# Reading a Binder Interface on a GNAT Acetyltransferase

The target is an acetyltransferase of the GNAT family from Levilactobacillus brevis, or possibly one domain of it. GNAT enzymes transfer an acetyl group from acetyl-coenzyme A to another molecule. The surface covered by the binder is mixed. One part, built from helices and a loop, offers aromatic and oily side chains edged with acidic and polar ones. The other, built from strands and a loop, is more polar and includes a glycine-proline turn and a pair of arginines.

Target sequence: MITIRPARADDDFSALAQLYLTAWQTSYQDMLPADFLNQLTVDQYHPEANWQHLFVAVNEQDQFVGVCSYGPSRRQRFASYGEINSIYLLPTQQRQGIGQRLMHAALGTLRANGFNRVVLWVLTDNQAAQQFYWHVGFRPTTVTMPQGPLNETAFVWLADEPSGDNGE

The binder is a 64-residue miniprotein with three helices.

Starting design: MTIEELKKAVEESGLTLEELAEEAKDEMKEAYGFTEDMFDVDSPLGRALAFHALFIYLKERREQ

Co-folded model of the target and the binder:
């Protein structure tokens, strides 16, 4: 049984940093240089610095299997948006609905905090991630951002709420 | 390296954070073939890469 919950100040952030490292090395292995990814170490990840804006997925052995980071968007183009900064799952936990559960928890919290629109950035060539975000309810925009040989596309989620916010 | 050790390394460098960030990015470009726009802080990936560059650079300076 997997539990989705907010991170706590007393969580084992060294263990969570290991999740970040593992997820980085597996998620970007075909997109970032292997020499760069292989030299990364756990001490380069500091999830404790942002613990108040994390949801975690925990298995029955109290081990972290997923994490989602969220917060206000800091970009002028997306002023007043919430943002999903990252979502990472262990490879063995993918395609089991855990990612959707993490995302829904983060989106629910953002909505409760007054964000009726949420943005995320996804590599344009990462079709699996884009399908995942689509199924969560995100839709692509025409906004892109080059990242060297890579490119990112902005996806946007709109809260299902009757509102004057739709009144442009 | 902890966040506190990182802050101390910045202070001890004698450089501004901007100068350190530029030097760190230059080292990453040379070592791994990254380009400047890979460090665009308007994206979460760009921000993360910029932080990793700075962390690696400062860690290397401490070890010398």
């Amino acid at each position: 049984m997997i539990t989705i919950r907010p991170a706590r100040a007393d969580d084992d952030f060294s263990a969570l940093a290991q999740l970040y490292l593992t997820a980085w090395q597996t998620s970007y292995q075909d997109m970032l240089p292997a020499d760069f990814l292989n030299q990364l170490t756990v001490d380069q990840y500091h999830p404790e610095a942002n613990w108040q804006h994390l949801f975690v997925a925990v298995n029955e052995q109290d081990q972290f299997v997923g994490v989602c980071s969220y917060g206000p968007s800091r970009r002028q183009r997306f002023a007043s948006y919430g943002e999903i900064n990252s979502i990472y799952l262990l490879p063995t936990q993918q395609r089991q609905g855990i990612g959707q559960r993490l995302m829904h928890a983060a989106l629910g919290t953002l909505r409760a905090n007054g964000f009726n629109r949420v943005v995320l950035w996804v590599l344009t060539d990462n079709q699996a991630a884009q399908q995942f975000y689509w199924h969560v309810g995100f839709r692509p925009t025409t906004v892109t951002m080059p990242q060297g040989p890579l490119n990112e596309t902005a996806f946007v989620w709109l809260a299902d709420e009757p509102s004057g916010d739709n009144g442009e | 390296m902890t966040i506190e050790e990182l802050k101390k390394a910045v202070e001890e460098s004698g450089l501004t954070l901007e100068e350190l960030a530029e030097e760190a990015k230059d080292e990453m470009k040379e070592a791994y073939g990254f380009t400047e726009d890979m460090f665009d802080v308007d994206s979460p990936l760009g921000r993360a890469l910029a932080f990793h560059a700075l962390f690696i650079y400062l860690k290397e300076r401490r070890e010398q």

In the starting design, the binder's third helix lies over the target's Trp24, Tyr28 and Phe36, with Leu45, Ala48, Leu49 and His52 facing them. Its second helix brings Met28 and Tyr32 to Phe36. The loop between these helices, from Phe34 to Ser43, reaches Met145, Gln147, Gly148 and Pro149. All structures here are predicted, and each substitution is judged by how a structure prediction model scores the resulting interface, not by a laboratory measurement.

Each candidate below changes the baseline, which is the best design so far. Try to guess each result before reading the solution.

## 1. Met38Ala

Problem: Met38 sits in the binder's loop, its long, oily side chain resting on the target's Gln147, Gly148 and Pro149. What happens when Met38Ala trims it to a single methyl group?

Solution: Computed binding goes down sharply, and the baseline stays as it was. The model finds no dependable placement for Ala38, so no new contacts can be read. Alanine is probably too short to cover the surface that methionine covers.

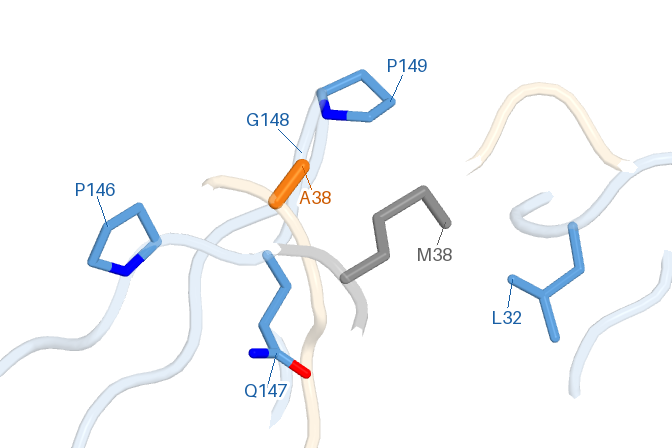
Met38Ala, laid onto the earlier pose, with the target's Leu32, Pro146, Gln147, Gly148 and Pro149. Each close-up shows one of several predicted models, with close polar atoms joined by dashes; only those that persist from model to model count as bonds in the text.

## 2. Met38Gln

Problem: Met38Gln keeps roughly the length of methionine but ends in a polar amide. Can it take over at Gln147, Gly148 and Pro149 of the target?

Solution: The modelled interface deteriorates badly, so the baseline is kept. Gln38 has no reliable modelled position. Length alone does not seem to be enough; the likely cost is a polar group where an oily one had been.

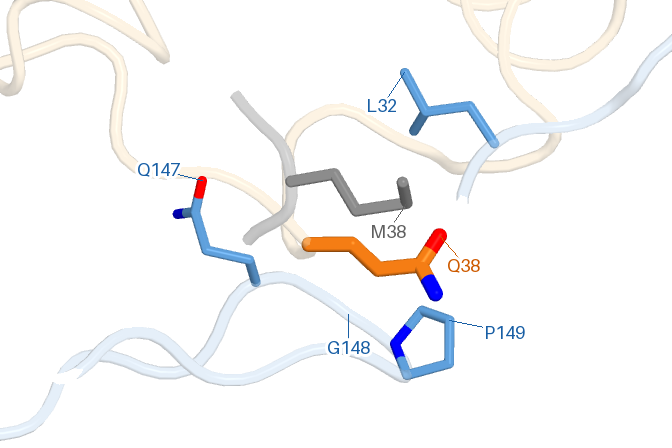
Met38Gln, laid onto the earlier pose, with the target's Leu32, Gln147, Gly148 and Pro149.

## 3. Ala48Gly

Problem: Ala48, on the binder's third helix, touches the target's Trp24 with its methyl group. Does Ala48Gly, which removes that methyl, matter?

Solution: Computed binding hardly moves, and the baseline is retained. Gly48 only grazes Trp24. Nearby, the binder's His52 gains a hydrogen bond to Tyr45 but loses its contact with Gln44, and Pro44 leaves Asn85. These small gains and losses may roughly cancel.

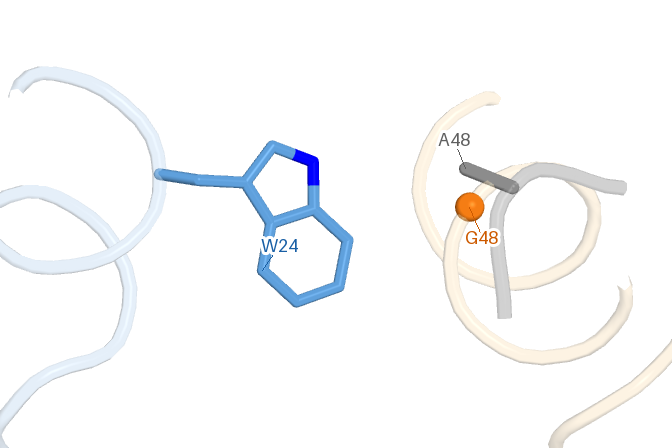
Ala48Gly beside the target's Trp24.

## 4. Met28Lys/Asp42Lys/His52Glu

Problem: This candidate makes three substitutions. Met28 rests on the target's Phe36, Asp42 lies against Arg75 and Met145, and His52 touches Trp24, Leu40, Gln44 and Tyr45. What follows from Met28Lys/Asp42Lys/His52Glu?

Solution: The modelled interaction gets much weaker, and none of the three is carried forward. No replacement has a trustworthy position. Lys42 would bring positive charge towards Arg75, which may contribute, but the changes came together and the blame cannot be divided.

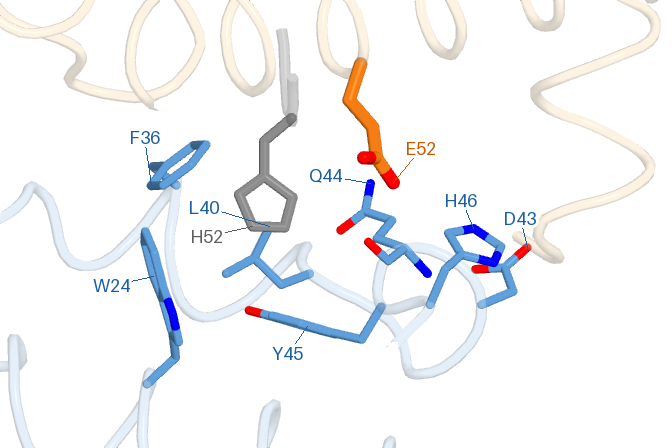
His52Glu, laid onto the earlier pose, with the target's Trp24, Phe36, Leu40, Asp43, Gln44, Tyr45 and His46.

## 5. Met28Phe

Problem: Met28, on the binder's second helix, meets the target's Phe36. Would Met28Phe, placing one aromatic ring near another, serve as well as the flexible methionine?

Solution: Computed binding falls a long way, and Met28 remains in the baseline. The model gives Phe28 no dependable pose. Both side chains are oily, so the bulk and stiffness of the ring are the likelier problem.

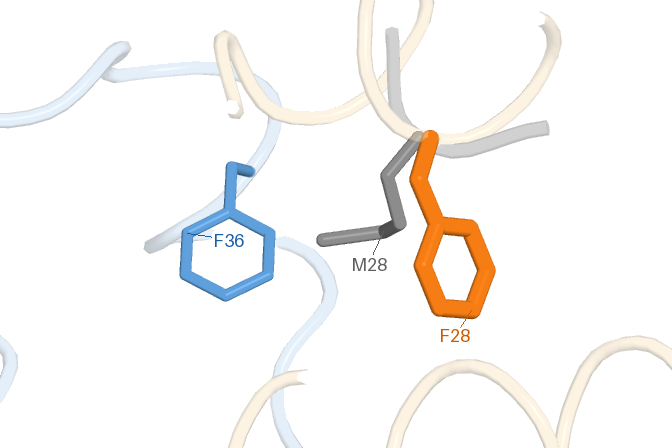
Met28Phe, laid onto the earlier pose, with the target's Phe36.

## 6. Ser43Asn

Problem: Ser43, at the end of the binder's loop, touches the target's Met145 and hydrogen-bonds to Gln147 and Glu152. What does the longer, still polar side chain of Ser43Asn do?

Solution: The modelled interface improves, and Ser43Asn joins the baseline. Asn43 keeps all three of serine's contacts. Around it, the binder's Asp42 now touches Arg74, while Pro44 gains Glu83 and gives up Trp121. Asparagine probably suits this polar spot because it has more reach and can still form hydrogen bonds.

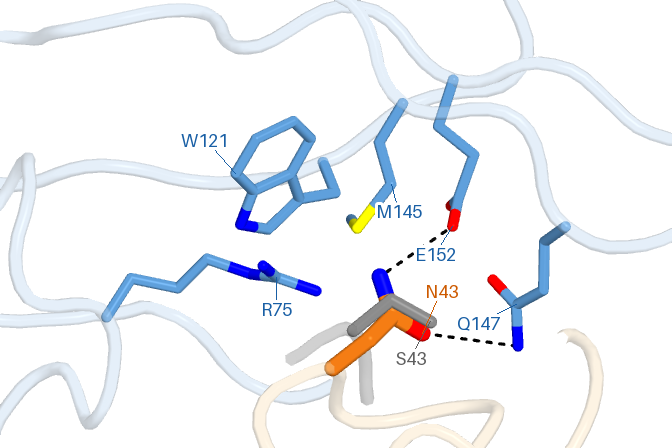
Ser43Asn with the target's Arg75, Trp121, Met145, Gln147 and Glu152.

## 7. Ile3Leu/Val41Ile/Phe55Val

Problem: Three oily residues are exchanged for other oily ones. Ile3 rests on the target's His46, Val41 only skims Arg74, and Phe55 covers Asp43, Gln44 and His46. Does Ile3Leu/Val41Ile/Phe55Val help or harm?

Solution: Computed binding goes up, and all three substitutions enter the baseline. Leu3 touches Glu48 and Ala49 as well as His46, Ile41 still only skims Arg74, and Val55 keeps just Gln44. The binder's Leu6 also reaches His46, and His52 gains a hydrogen bond to Gln44. A smaller residue 55 may leave room for its neighbours, but the credit belongs to the set.

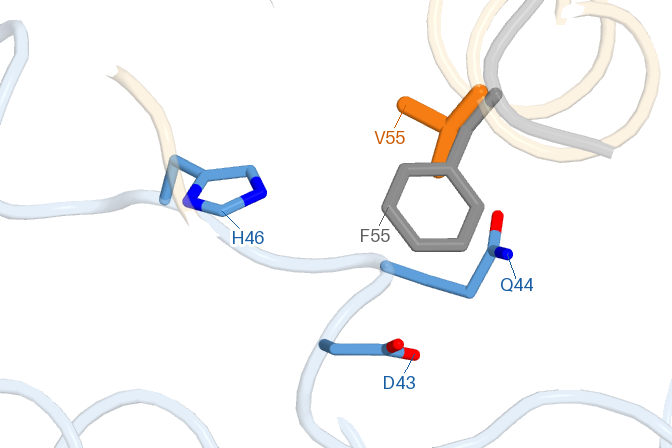
Phe55Val with the target's Asp43, Gln44 and His46.

## 8. Met38Leu

Problem: Met38 still covers the target's Gln147, Gly148 and Pro149. Met38Leu is also oily and of similar size, but branched. Is it a fair exchange?

Solution: The modelled interface deteriorates severely, so methionine stays. Leu38 cannot be placed with confidence. Oily character by itself appears insufficient here; methionine's slim, unbranched shape may matter, though no contacts are available to confirm it.

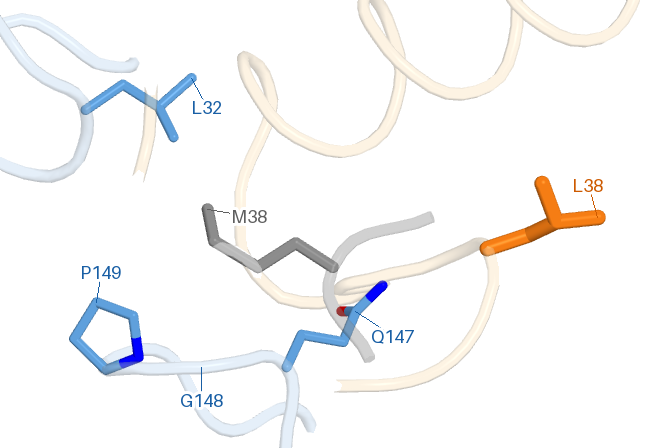
Met38Leu, laid onto the earlier pose, with the target's Leu32, Gln147, Gly148 and Pro149.

## 9. Asp37Ser

Problem: Asp37, in the binder's loop, lies against the target's Gln147, and its side chain hydrogen-bonds to the backbone of Gly148. Can the smaller, uncharged side chain of Asp37Ser do the same work?

Solution: The modelled interaction gets weaker, and the baseline is unchanged. Ser37 keeps the hydrogen bond to Gly148 but no longer covers Gln147, although the backbone of the binder's Met38 now hydrogen-bonds to that residue. Serine's smaller size probably explains the lost cover.

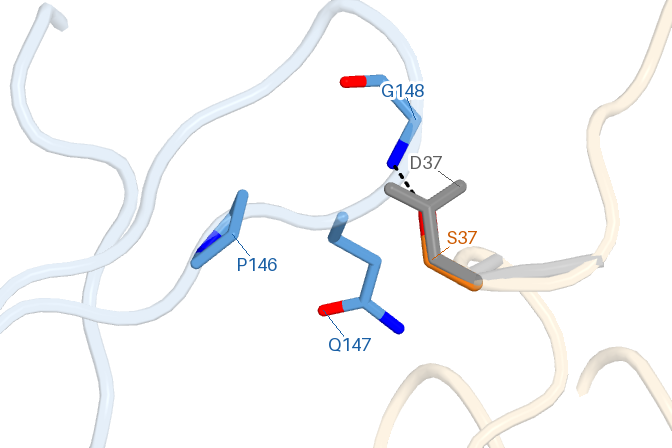
Asp37Ser with the target's Pro146, Gln147 and Gly148.

## 10. Met38Phe

Problem: Met38Phe offers a large aromatic ring to the target's Gln147, Gly148 and Pro149 in place of a slender chain. Does more surface mean a better fit?

Solution: Computed binding goes down, clearly though not drastically, and Met38 is kept. Phe38 holds all three contacts, adds Leu32, and gains a backbone hydrogen bond to Gln147. Elsewhere the binder loses Leu6 against His46, Asp37 against Gln147, and the His52 hydrogen bond to Gln44. The bulky ring may gain its own contacts at its neighbours' expense.

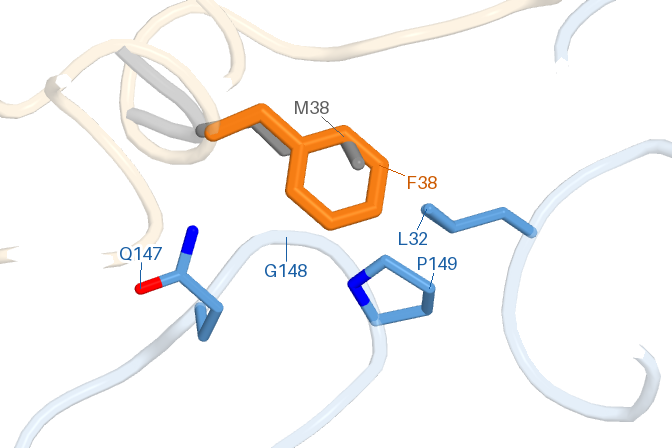
Met38Phe with the target's Leu32, Gln147, Gly148 and Pro149.

## 11. Asp37Tyr

Problem: Asp37 touches the target's Gln147 and hydrogen-bonds to the backbone of Gly148. Asp37Tyr keeps a polar tip but adds a broad ring and removes the charge. Will the site accept it?

Solution: The modelled interface deteriorates greatly, leaving the baseline in place. Tyr37 has no dependable pose. Its size is a reasonable suspect where a compact side chain had fitted.

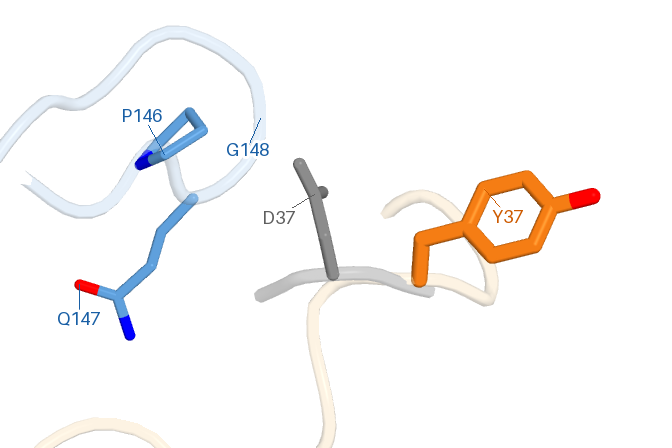
Asp37Tyr, laid onto the earlier pose, with the target's Pro146, Gln147 and Gly148.

## 12. Met38Lys/Leu45Lys/Leu49Phe

Problem: Met38 covers the target's Gln147, Gly148 and Pro149, Leu45 lies on Trp24 and Tyr28, and Leu49 touches Trp24 and Phe36. What does Met38Lys/Leu45Lys/Leu49Phe do to this oily cover?

Solution: The modelled interaction becomes far weaker, and none of the three is adopted. No new side chain is placed reliably. Two lysines put charge where oily groups had been, a plausible cause, but the separate effects remain unknown.

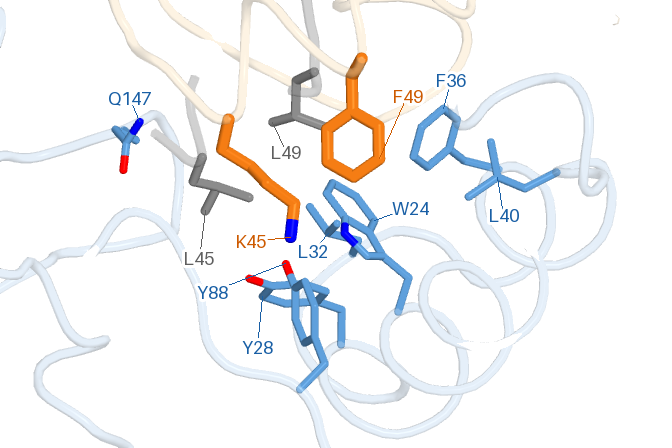
Leu45Lys and Leu49Phe, laid onto the earlier pose, with the target's Trp24, Tyr28, Leu32, Phe36, Leu40, Tyr88 and Gln147.

## 13. Ala48Ser

Problem: Ala48 presents its methyl group to the target's Trp24. Ala48Ser adds only a hydroxyl. Is so small a change harmless?

Solution: Computed binding drops steeply, and Ala48 stays. Yet Ser48 still touches Trp24, Asn43 gains a contact with Gln147, and the one listed loss is Leu6 against His46. A polar hydroxyl may be unwelcome beside the tryptophan, but the contacts do not account for so large a drop.

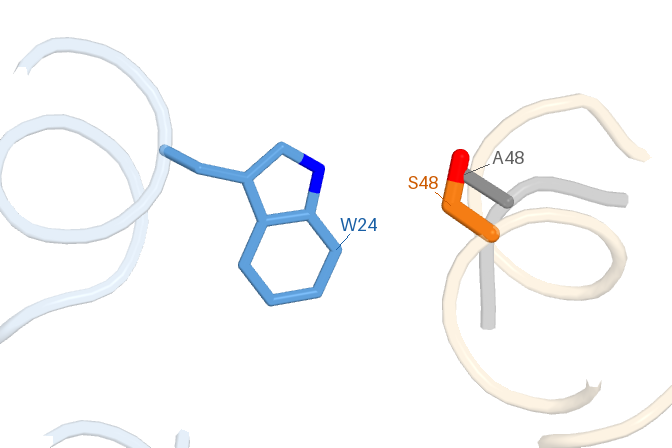
Ala48Ser beside the target's Trp24.

## 14. Met1Gln/Tyr32Asp/Asp37Lys

Problem: Met1 hydrogen-bonds through its backbone to the target's Asp43 and His46, Tyr32 covers Asp35 and Phe36, and Asp37 serves Gln147 and Gly148. How does Met1Gln/Tyr32Asp/Asp37Lys fare?

Solution: The modelled interface deteriorates profoundly, so all three original residues remain. None of the replacements has a credible position. Asp32 would set a negative charge near Asp35, one possible cost among several that this candidate cannot separate.

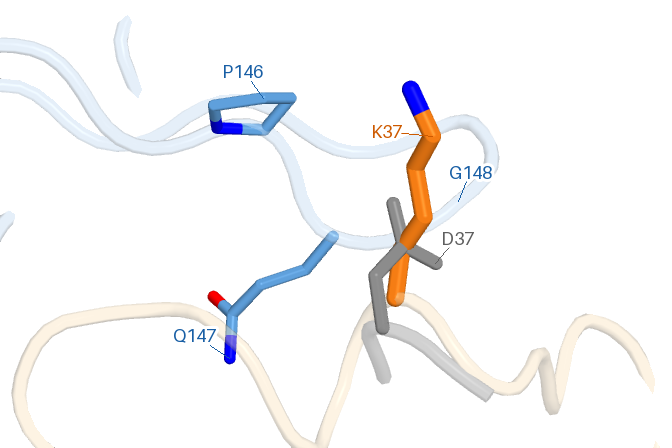
Asp37Lys, laid onto the earlier pose, with the target's Pro146, Gln147 and Gly148.

## 15. Asp37Leu

Problem: Asp37Leu replaces the acidic side chain at the target's Gln147 and Gly148 with an oily one of broadly similar size. Is filling the space enough?

Solution: Computed binding plunges, and aspartate stays in the baseline. Leu37 gets no reliable pose. Leucine's side chain cannot make the hydrogen bond to the Gly148 backbone, so lost polarity is the likely reason.

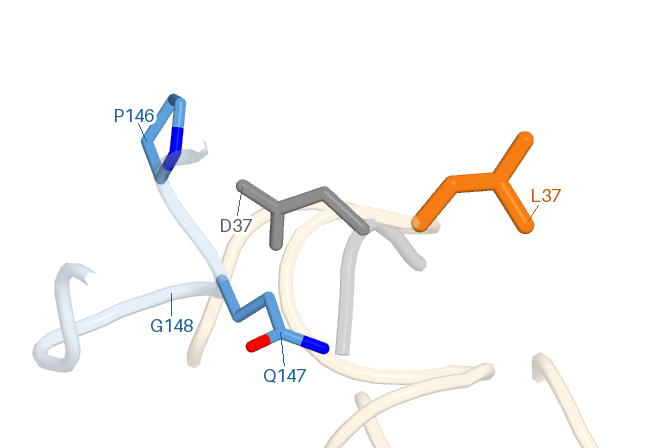
Asp37Leu, laid onto the earlier pose, with the target's Pro146, Gln147 and Gly148.

## 16. Tyr32Trp/Asp37Leu/Val55Leu

Problem: Tyr32 covers the target's Asp35 and Phe36, Asp37 engages Gln147 and Gly148, and Val55 touches Gln44. Can Tyr32Trp/Asp37Leu/Val55Leu succeed by enlarging the oily surface?

Solution: The modelled interaction is far weaker, and nothing is carried forward. No new contacts can be trusted. Asp37Leu alone was already very costly, so it could account for the result; Tyr32Trp and Val55Leu remain unjudged.

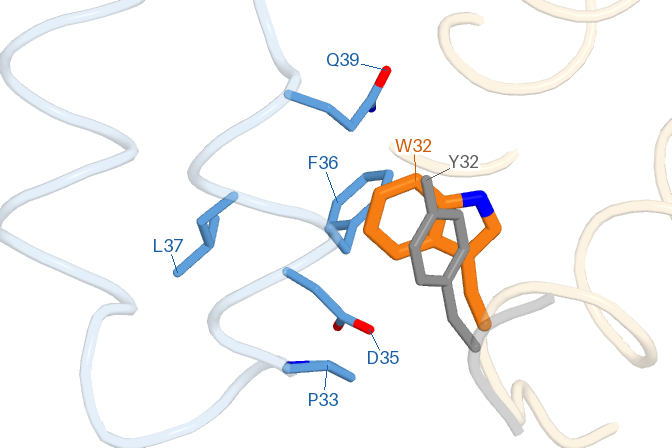
Tyr32Trp, laid onto the earlier pose, with the target's Pro33, Asp35, Phe36, Leu37 and Gln39.

## 17. Tyr32Arg

Problem: Tyr32 lies against the target's Asp35 and Phe36. Tyr32Arg trades the ring for a positive charge that could attract Asp35. Is that a good bargain?

Solution: The modelled interface deteriorates heavily, and Tyr32 is retained. Arg32 has no dependable placement. Any attraction to Asp35 apparently fails to repay the loss of the aromatic ring at Phe36.

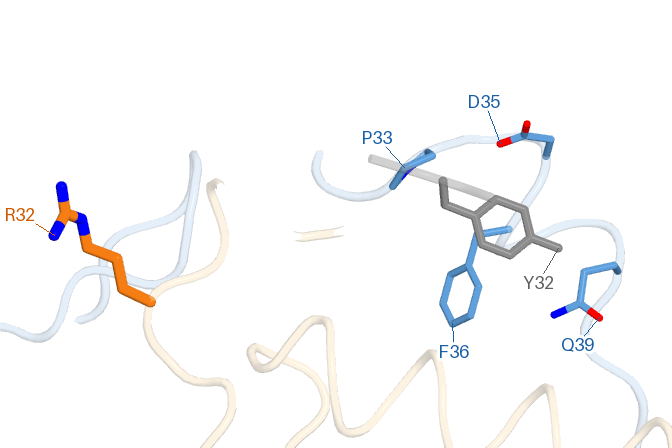
Tyr32Arg, laid onto the earlier pose, with the target's Pro33, Asp35, Phe36 and Gln39.

## 18. His52Leu

Problem: His52, on the binder's third helix, touches the target's Trp24, Gln44 and Tyr45, and hydrogen-bonds to both the side chain and backbone of Gln44. His52Leu gives up those hydrogen bonds for an oily side chain. Which matters more?

Solution: The modelled interaction gets stronger, and His52Leu enters the baseline. Leu52 touches Trp24, Leu40, Gln44 and Tyr45, and the binder's Ile56 now reaches Gln44 too. Oily contact with Trp24 and Leu40 probably outweighs the lost hydrogen bonds.

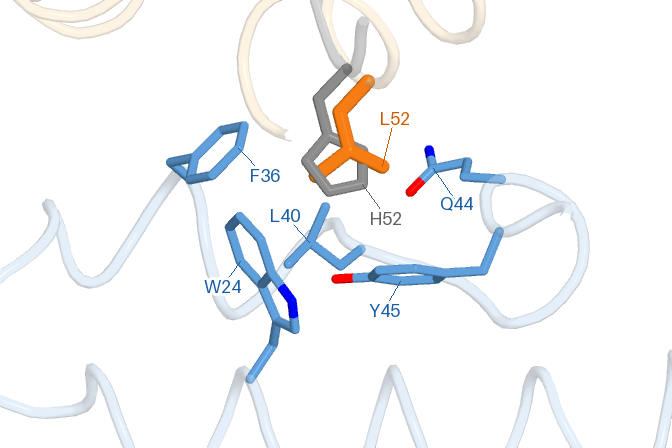
His52Leu with the target's Trp24, Phe36, Leu40, Gln44 and Tyr45.

## 19. Tyr32Val/Val55Ala/Ile56Leu

Problem: Tyr32 covers the target's Asp35 and Phe36, while Val55 and Ile56 both touch Gln44. What comes of Tyr32Val/Val55Ala/Ile56Leu?

Solution: Computed binding goes down drastically, and the baseline stands. None of the new side chains is placed with confidence. Valine lacks tyrosine's ring, which may hurt at Phe36, but the three effects cannot be told apart.

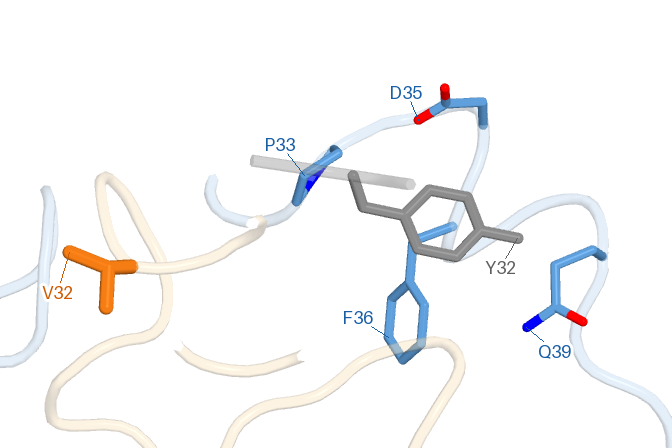
Tyr32Val, laid onto the earlier pose, with the target's Pro33, Asp35, Phe36 and Gln39.

## What this target wants from a binder

The overall best is the candidate from trial 18, which carries Ile3Leu, Val41Ile, Ser43Asn, His52Leu and Phe55Val. Its modelled interface is far better than that of the starting design.

Final design: MTLEELKKAVEESGLTLEELAEEAKDEMKEAYGFTEDMFDIDNPLGRALAFLALVIYLKERREQ

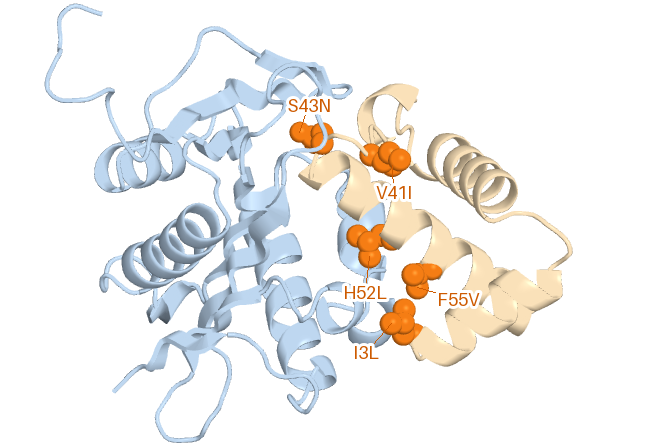
The whole final complex, with the target in pale blue, the binder in pale orange, and the side chains that differ from the start as orange spheres.

The predictions favor an oily third helix over the target's Trp24, Tyr28, Phe36 and Leu40. Leu45, Leu49 and Leu52 provide it, and leucine at 52 is the best-supported choice. Position 48 should stay small and nonpolar: glycine is about as good as alanine, while serine is much worse for reasons the contacts leave unclear.

On the second helix, Met28 and Tyr32 meet Phe36. Phenylalanine at 28 and arginine at 32 each fail alone in the model; other replacements there were tested only in groups.

The loop is the most exacting part. Position 38 favors methionine over every single replacement tried, whether short, polar, branched or aromatic. Position 37 favors a compact acidic side chain for Gln147 and the Gly148 backbone; serine is a milder loss than tyrosine or leucine. Position 43 favors a polar side chain with some reach, and asparagine improves on serine near Met145, Gln147 and Glu152.

Around the target's Gln44 and His46, modest oily residues such as Leu3, Leu6, Val55 and Ile56 fit the best model, though Leu3 and Val55 arrived together with Ile41. What to avoid, on these predictions, is bulk at 28, 37 or 38, oily side chains at 37, and polar ones at 38 or 48. Whether the final design binds in reality remains unknown.